Client: The target is bacterial small ribosomal subunit protein bS6: MLTEYEMVTLFHPRLDEEGVEQVSQWLQDRIASLGGEDITVIPWGRRKLAYPIQKQLEATYIQIDFKLDGSRVAELTRAMRIHEDIMRQLVVRKQDL

The starting antibody Fv, numbered sequentially along each chain, is: VH: EVQLQQSGPELVKPGASVKMSCKASGYTSTSDIVNWVKQSHGKSLEWIGRIYSEIEAAFYNQKFKGKATLTVDKSSRTAHMELRSLTSADSALYFCVRRPYGEENSRQYWGQGTTVTVSS VL: DILLTQSPAILSVSPGERVSFSCRASQSVSSSLHWYQQRTNGSPRLVIKYASTLVSGIPSRFSGSGSGTDFTLSINSVESEDIADYYCQQSKADPITFGGGTKLEIK

Here is the predicted structure of the unmutated complex.
């Protein structure tokens, strides 16, 4: 059965709006290809980091909510880890708080 | 087994800042989601924001942007919240609520709360 | 923001009576509505999650129902230890929001 997830991603600030959209669409397509459903993108925009990541003081934040079979989450996270423009990513089950 | 310990009460002057802590022990997971909740006069509960400890990314209720800053120290499993430019409206009980992730049906854990009193 | 309205503000019942708490959302939260108990001088604790799932360790006299915008927490035979404030909370959309609470008193 499908489980609800939230994915928080931080993109390298070198990406312009078009680049962010391309990587965001790639993520959505990947989730869908794994059988994901109810995909919602919540852009948080470019924001200052609480501390530097990869020597950057900013990142572009995107949250993507989706439903996916839990057995397929590892495939998704593996694809994200090797992407050169994703500085940080986290996929967690959506829950009460 | 799992225990959260929040820092002690704070009495501060208007315009000052305060930084409170929330330390976790007894987790099997190394990372969690930390939420902060304000309770005014033992009544209304307001969500301030959350921070994902693994990626150290913070997200805020718009009402508290510029007021609160959330950070974590992963090595000590301690989360912090700093409140700035304090006014009497900031006098409240502040809870940390932590949920370890990577566990099926993970539970939420509440700290005992930190009381902040802003004297006039 | 999704507004959660709890009513009534105070419930006063005799021991052993059934009591029901109401929470209404300003827009659908599906089943992403949770209930908390907070005793005097205590921290909130989760009693019902996802509208109707009883949290482990909570007495079976507690139950929850509803979906969408109308939700109910029930205690089918109130005990003195149930004296507390009760809050609903939605997790459907950020910002997370809580209801204003309902105080349970025993006559």
């Amino acid at each position: 059965m499908l489980t609800e997830y939230e994915m928080v991603t931080l993109f390298h600030p070198r990406l312009d709006e078009e680049g962010v959209e391309q990587v965001s669409q790639w993520l959505q397509d990947r989730i869908a290809s794994l059988g994901g459903e109810d995909i919602t993108v919540i852009p948080w925009g470019r924001r200052k980091l609480a501390y530097p990541i990869q020597k950057q003081l900013e990142a572009t934040y995107i949250q993507i909510d989706f439903k996916l079979d839990g057995s397929r989450v590892a495939e998704l996270t593996r694809a994200m880890r090797i992407h050169e423009d994703i500085m940080r990513q986290l996929v967690v089950r959506k829950q009460d708080l | 087994e799992v225990q959260l310990q929040q820092s002690g009460p704070e009495l501060v002057k208007p315009g000052a800042s305060v930084k409170m802590s929330c330390k976790a022990s007894g987790y099997t997971s190394t990372s969690d989601i930390v939420n902060w909740v304000k309770q005014s006069h033992g009544k209304s509960l307001e969500w301030i924001g959350r921070i994902y400890s693994e990626i150290e990314a913070a997200f805020y209720n718009q009402k508290f942007k510029g007021k609160a800053t959330l950070t974590v120290d992963k090595s000590s499993r301690t989360a912090h919240m700093e409140l700035r430019s304090l006014t009497s409206a900031d006098s409240a009980l502040y809870f940390c609520v932590r949920r370890p992730y990577g566990e099926e049906n993970s539970r939420q854990y509440w700290g005992q709360g930190t009381t902040v009193t802003v004297s006039s | 923001d999704i507004l959660l309205t709890q009513s009534p503000a105070i419930l006063s019942v005799s021991p052993g009576e059934r009591v029901s708490f109401s929470c209404r959302a300003s827009q659908s939260v599906s089943s992403s509505l949770h209930w908390y108990q907070q005793r005097t001088n205590g921290s909130p604790r989760l009693v019902i999650k996802y509208a109707s799932t009883l949290v482990s360790g909570i007495p079976s006299r507690f139950s929850g129902s509803g979906s969408g915008t109308d939700f109910t927490l029930s205690i089918n035979s109130v005990e003195s230890e149930d004296i507390a404030d009760y809050y609903c909370q939605q997790s459907k959309a950020d910002p997370i929001t809580f209801g204003g609470g309902t105080k349970l008193e025993i006559k």

Consultant: All structures and outcomes here are computed, and no experiment backs them.

Client: What happens with aspartate in place of heavy-chain Glu104, in CDR-H3?

Consultant: The modelled interface improves, and this mutant becomes the incumbent. Aspartate keeps the negative charge on a shorter side chain. Both residues only graze the target's Arg93, so the contacts leave the gain unexplained.

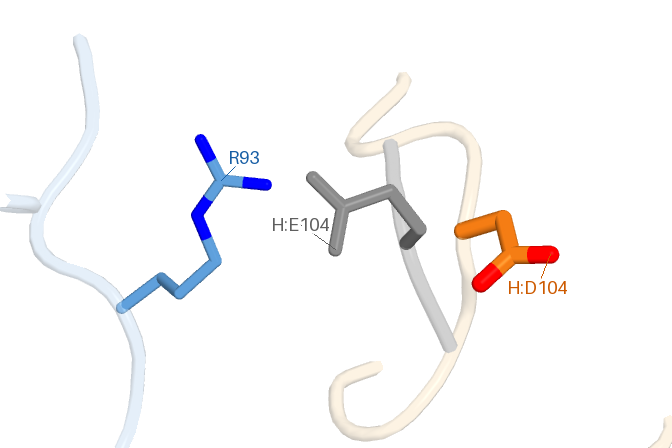
Aspartate in place of heavy-chain Glu104 near Arg93, with the old side chain gray, the new one orange and the target's residues blue. Here and below, any dashes link polar atoms that lie close in one sampled model; some don't hold up in repeat predictions, and the text doesn't count them.

Client: And leucine in place of heavy-chain Ile55, in CDR-H2?

Consultant: Again the modelled interface improves, so leucine joins Asp104 in the incumbent. Isoleucine rests on the target's Val8 and Leu90, two hydrophobic strand residues. Leucine keeps both and also reaches Arg88, while heavy-chain Glu54 trades its contact with Leu90 for a salt bridge to that arginine. Branching farther from the backbone may let leucine fit this patch better.

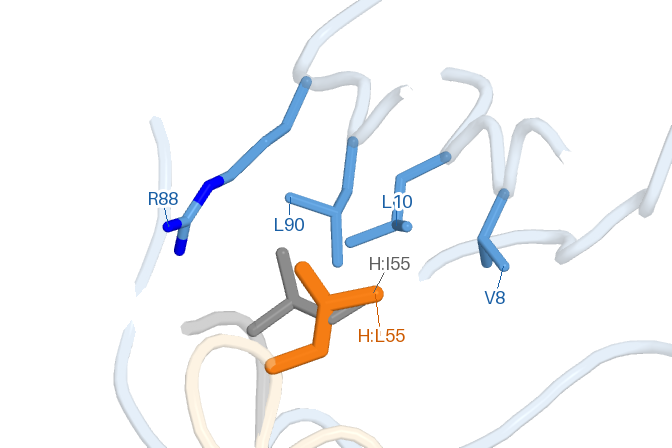
Leucine in place of heavy-chain Ile55, with the target's Val8, Leu10, Arg88 and Leu90.

Client: What about valine in place of heavy-chain Ile33, in CDR-H1?

Consultant: The modelled interface deteriorates, and isoleucine stays. It brushes the target's Glu6 and Val92, whereas valine, one carbon smaller, makes no lasting contact. Even that light touch may usefully fill space.

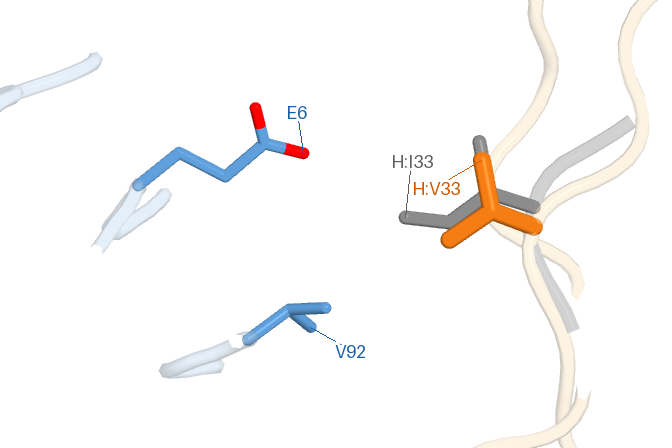
Valine in place of heavy-chain Ile33, with the target's Glu6 and Val92.

Client: How does tyrosine in place of light-chain Asp94, in CDR-L3, fare?

Consultant: This swap improves the modelled interface and enters the incumbent. Aspartate hardly reaches the target's Gln63. Tyrosine lies against both Ile42 and Gln63 and hydrogen-bonds to the glutamine, so a large ring with a polar tip seems to suit this mixed surface. Heavy-chain Arg50 and Arg99 also gain salt bridges to the target's Glu6, so some of the benefit may be indirect.

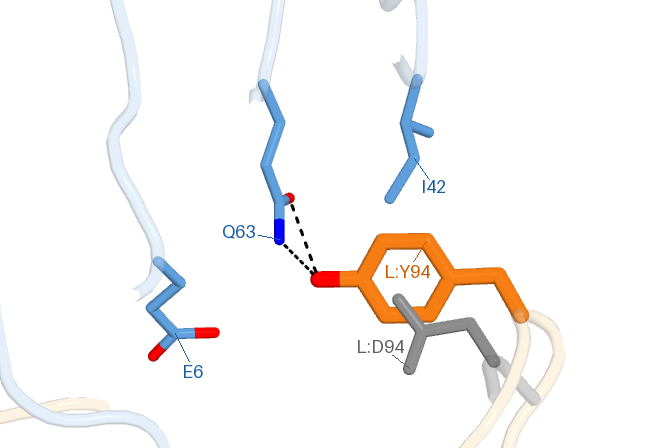
Tyrosine in place of light-chain Asp94, with the target's Glu6, Ile42 and Gln63.

Client: Suppose we have valine in place of heavy-chain Glu56, in CDR-H2.

Consultant: The modelled interface holds level, and the incumbent stands. Glutamate and valine both lean on Ala50, in a target loop, which suggests the charge contributes little there.

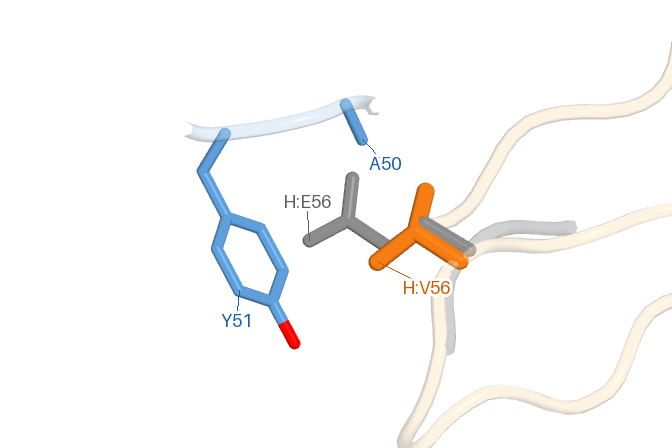
Valine in place of heavy-chain Glu56, with the target's Ala50 and Tyr51.

Client: In the same CDR, what of threonine in place of heavy-chain Glu54?

Consultant: There is no real change in the modelled interface, so glutamate remains. The salt bridge to the target's Arg88 goes, but threonine makes backbone hydrogen bonds with Tyr51 and Arg88 and sits against Leu90. These may compensate; either way, the salt bridge looks replaceable.

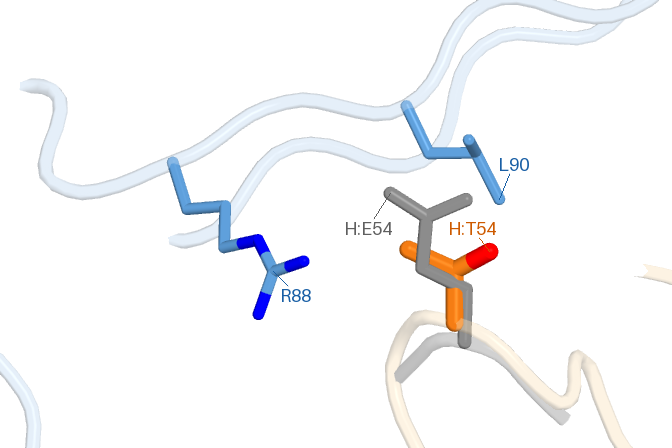
Threonine in place of heavy-chain Glu54, with the target's Arg88 and Leu90.

Client: And tyrosine in place of heavy-chain Glu56?

Consultant: The modelled interface comes out much the same, and the swap is not kept. The ring retains the contact with the target's Ala50 and adds Tyr51. Covering more of that loop apparently brings no net advantage.

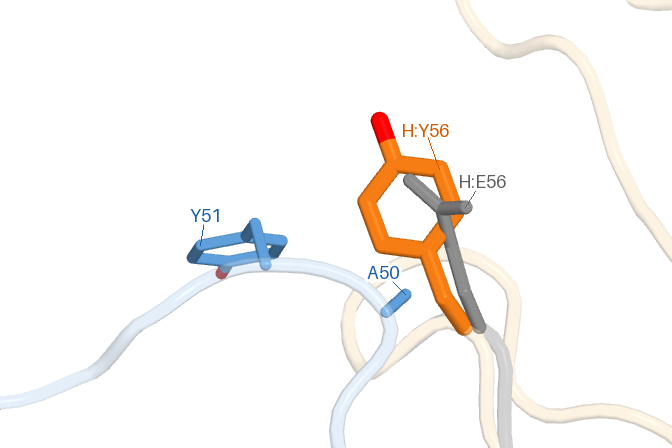
Tyrosine in place of heavy-chain Glu56, with the target's Ala50 and Tyr51.

Client: What does threonine in place of heavy-chain Tyr52, also in CDR-H2, do?

Consultant: With this mutant the modelled interface deteriorates, so tyrosine stays. Tyrosine hydrogen-bonds to the target's Glu6 and nestles among Glu6, Val8, Trp44 and Leu90. Threonine only skims Leu90. It has a hydroxyl too, but presumably lacks the reach to use it or to cover the hydrophobic strand surface.

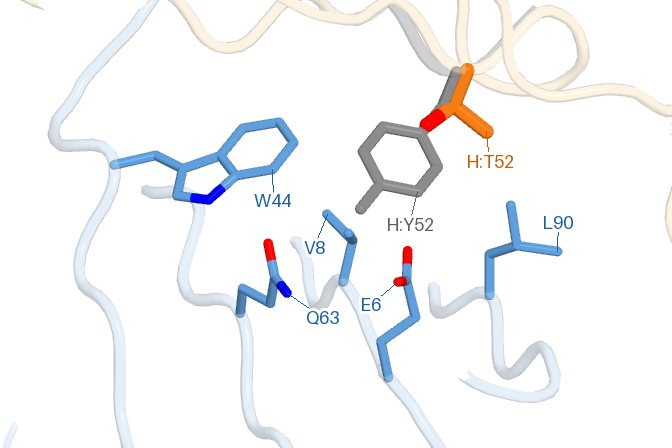
Threonine in place of heavy-chain Tyr52, with the target's Glu6, Val8, Trp44, Gln63 and Leu90.

Client: How about asparagine in place of heavy-chain Leu55?

Consultant: The modelled interface deteriorates sharply, and the incumbent keeps leucine. Its packing against the target's Val8, Arg88 and Leu90 gives way to faint contacts with Val8, Leu10 and Leu90. Asparagine is similar in size, but its polar amide is probably a poor partner for those oily side chains.

The disturbance also spreads. Heavy-chain Glu54 and Arg99 lose their salt bridges to Arg88 and Glu6, heavy-chain Ala57 meets the target's Trp44, and heavy-chain Lys65 comes near the target's like-charged Arg47.

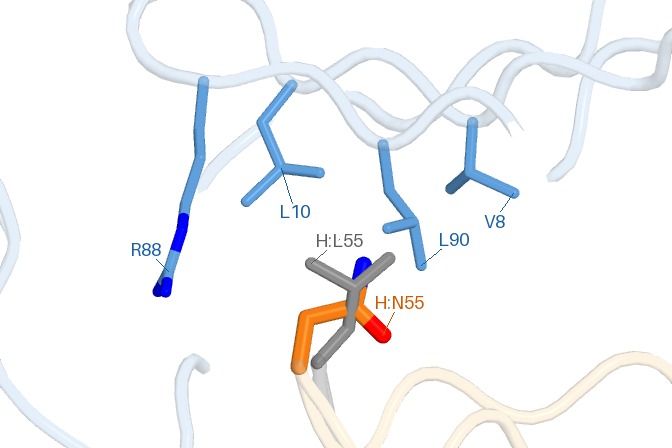
Asparagine in place of heavy-chain Leu55, with the target's Val8, Leu10, Arg88 and Leu90.

Client: What comes of glutamine in place of light-chain Ser91, in CDR-L3?

Consultant: It leaves the modelled interface about where it was, so serine is retained. Both residues sit against Asp96 in the target's C-terminal tail, and the longer glutamine adds hydrogen bonds to the backbone of Asp96 and Leu97.

Other contacts shuffle. Gains include a salt bridge from heavy-chain Asp104 to the target's Arg93, but heavy-chain Asn35 and Arg99 lose hydrogen bonds to the backbone of Leu97 and Arg93, respectively. The gains and losses seem to cancel.

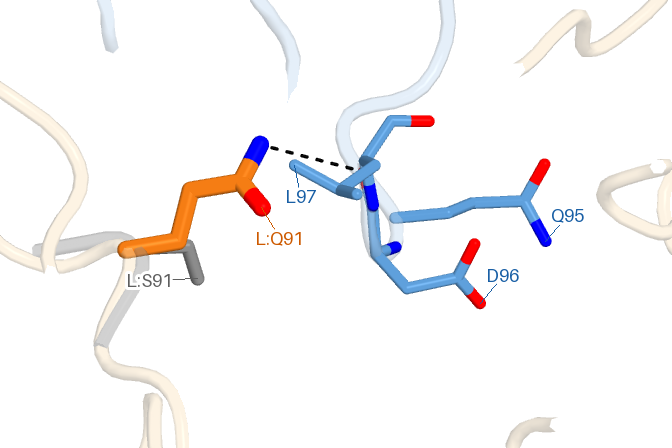
Glutamine in place of light-chain Ser91, with the target's Gln95, Asp96 and Leu97.

Client: And aspartate in place of heavy-chain Tyr52?

Consultant: The modelled interface deteriorates, leaving the incumbent as it is. Like threonine, aspartate gives up the hydrogen bond to the target's Glu6 and the broad packing, keeping just a trace of contact with Leu90. A negative charge near Glu6 may be unwelcome, but neutral threonine also loses ground, so the missing tyrosine side chain is the simpler explanation.

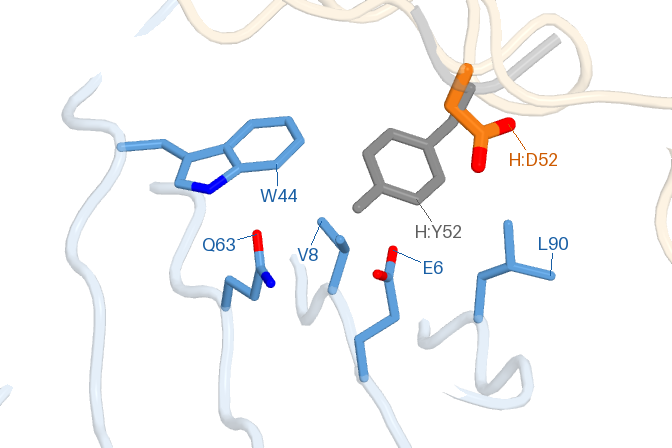
Aspartate in place of heavy-chain Tyr52, with the target's Glu6, Val8, Trp44, Gln63 and Leu90.

Client: What about lysine in place of heavy-chain Arg99, in CDR-H3?

Consultant: The modelled interface neither improves nor deteriorates appreciably, and arginine stays. Arginine pairs with the target's Glu6, hydrogen-bonds to the backbone of Arg93 and Leu97, and lies along Gln95. Lysine instead pairs with Asp96 and hydrogen-bonds to Gln95, while nearby contacts rearrange. With acidic partners on offer in both strand and tail, either positive side chain seems to serve.

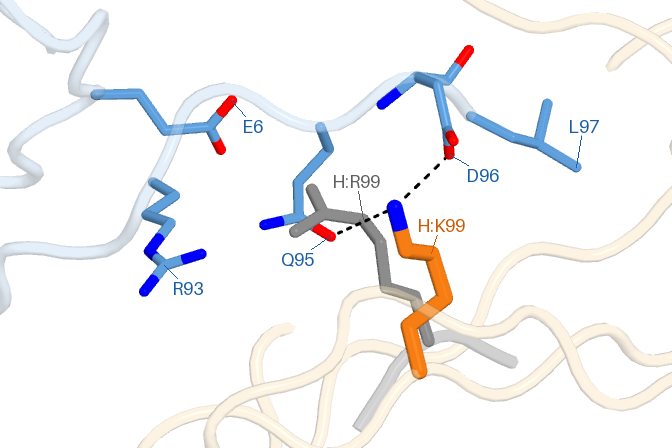
Lysine in place of heavy-chain Arg99, with the target's Glu6, Arg93, Gln95, Asp96 and Leu97.

Client: How does aspartate in place of heavy-chain Leu55 turn out?

Consultant: The modelled interface deteriorates severely, and the mutant is dropped. No reliable bound arrangement emerges, so there are no new contacts to describe. Putting a charge against the target's Val8 and Leu90, where leucine packs, is plausibly costly even with Arg88 close by.

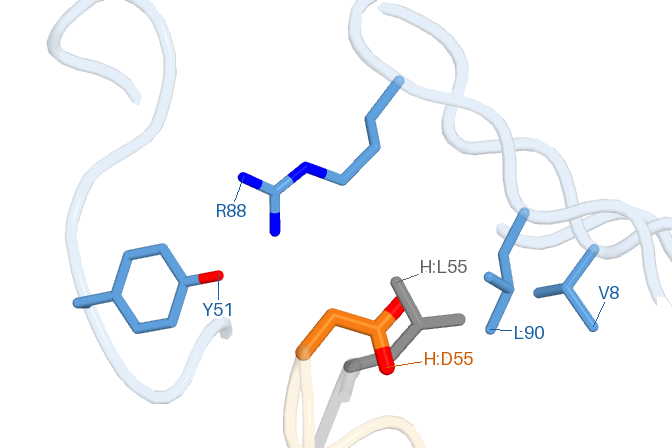
Aspartate in place of heavy-chain Leu55, with the target's Val8, Tyr51, Arg88 and Leu90.

Client: What happens with histidine in place of light-chain Tyr94?

Consultant: Here the modelled interface deteriorates, so tyrosine is kept. Histidine only just reaches the target's Ile42 and Gln63, and the hydrogen bond to Gln63 disappears. Together with the original aspartate, this suggests that shorter, more polar side chains cannot span the gap.

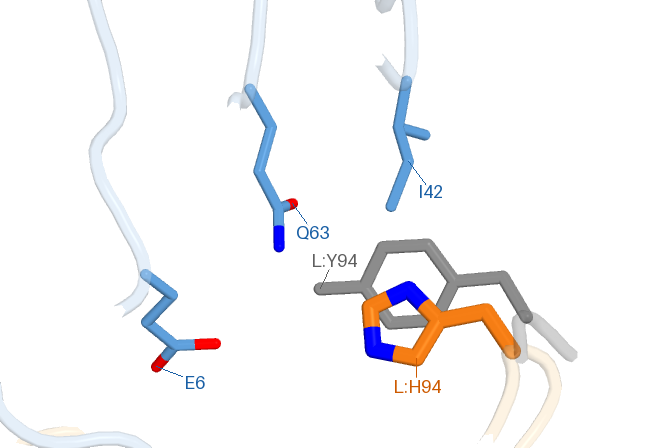
Histidine in place of light-chain Tyr94, with the target's Glu6, Ile42 and Gln63.

Client: And threonine in place of heavy-chain Leu55?

Consultant: The modelled interface deteriorates by a wide margin, and leucine remains. Threonine holds on to the target's Leu90 but no longer packs against Val8 or Arg88, and heavy-chain Arg99 loses its salt bridge to Glu6. With asparagine and aspartate also faring badly, this position appears to need a sizeable nonpolar side chain.

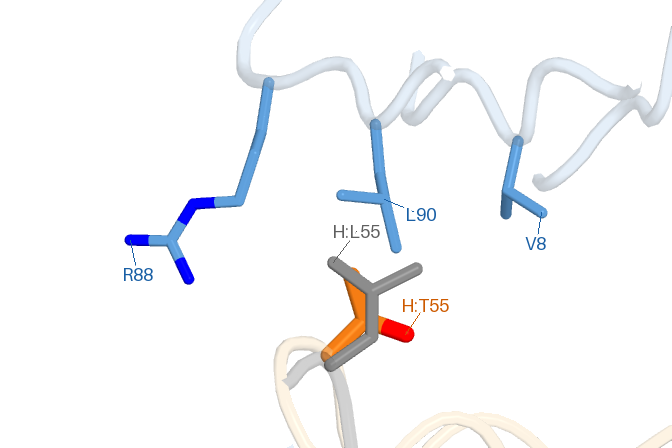
Threonine in place of heavy-chain Leu55, with the target's Val8, Arg88 and Leu90.

Client: What of leucine in place of heavy-chain Asn35, in CDR-H1?

Consultant: That swap makes the modelled interface deteriorate, so it is not carried forward. Asparagine both touches the target's terminal Leu97 and hydrogen-bonds to its backbone; leucine can only touch it. Heavy-chain Ile33, Trp47 and Arg50 pick up packing on the tail, but heavy-chain Arg99 loses its contacts with Glu6, Arg93 and Gln95. The end of the target chain probably needs a polar partner as well as hydrophobic cover.

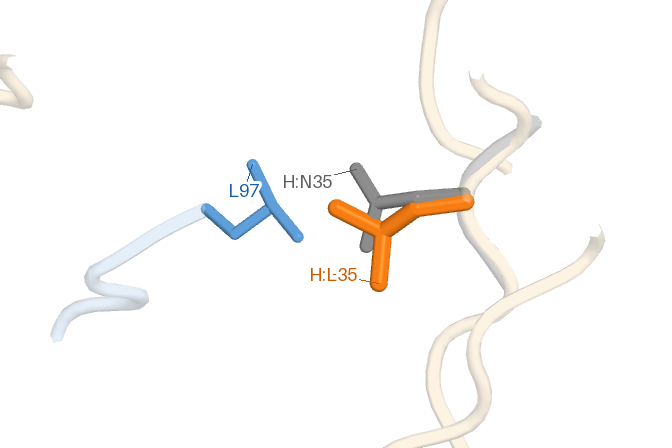
Leucine in place of heavy-chain Asn35, with the target's Leu97.

Client: And serine in place of heavy-chain Glu56?

Consultant: The modelled interface is essentially unchanged, as is the incumbent. Serine makes only glancing contact with the target's Ala50, where glutamate packs. Since valine and tyrosine make no difference either, this position seems to carry little weight.

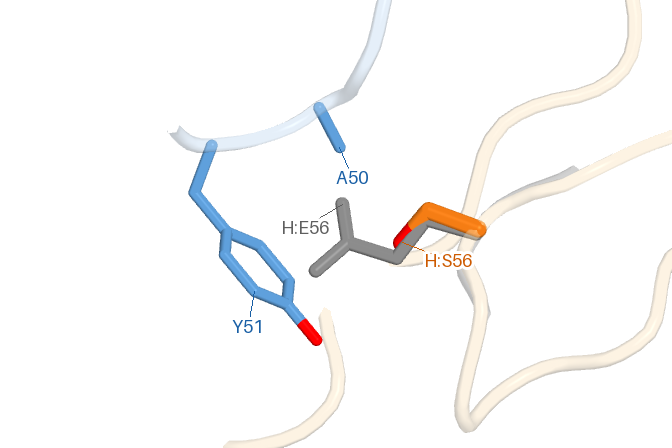
Serine in place of heavy-chain Glu56, with the target's Ala50 and Tyr51.

Client: Which design is best overall?

Consultant: The incumbent, with heavy-chain Asp104 and Leu55 and light-chain Tyr94. Its modelled interface improves greatly on the start and is predicted with confidence. Its sequence is: VH: EVQLQQSGPELVKPGASVKMSCKASGYTSTSDIVNWVKQSHGKSLEWIGRIYSELEAAFYNQKFKGKATLTVDKSSRTAHMELRSLTSADSALYFCVRRPYGEDNSRQYWGQGTTVTVSS VL: DILLTQSPAILSVSPGERVSFSCRASQSVSSSLHWYQQRTNGSPRLVIKYASTLVSGIPSRFSGSGSGTDFTLSINSVESEDIADYYCQQSKAYPITFGGGTKLEIK

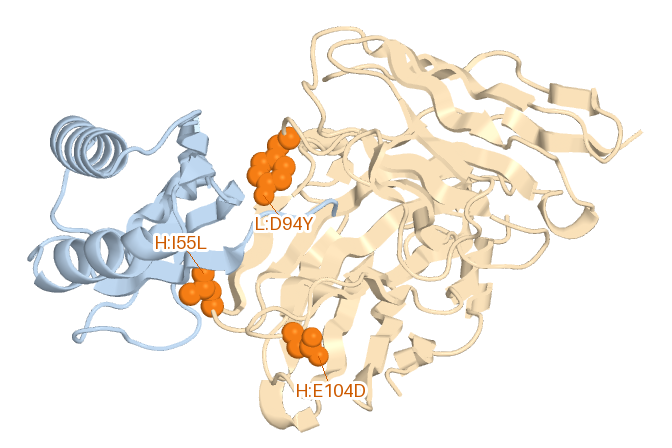
The whole final complex, with the target pale blue, the binder pale orange and the side chains that differ from the start as orange spheres.

Client: So what does this target want from a binder?

Consultant: Above all, the predictions favor nonpolar cover for the target's Val8 and Leu90, best supplied here by heavy-chain Leu55. They favor tyrosine at heavy-chain 52, spanning that patch and Trp44 while hydrogen-bonding to Glu6, and at light-chain 94, reaching Ile42 and Gln63.

Around the target's Glu6 and its tail, they favor polar partners: heavy-chain Asn35 for the Leu97 backbone, and arginine or lysine at heavy-chain 99. They also prefer isoleucine to valine at heavy-chain 33 and, for unclear reasons, aspartate to glutamate at heavy-chain 104. Heavy-chain 54 and 56 and light-chain 91 tolerate the swaps tried, though added contacts there bring no predicted gain.

The things to avoid, by these predictions, are shorter side chains replacing either tyrosine, a purely nonpolar residue at heavy-chain 35 and, most of all, a polar or charged one at heavy-chain 55.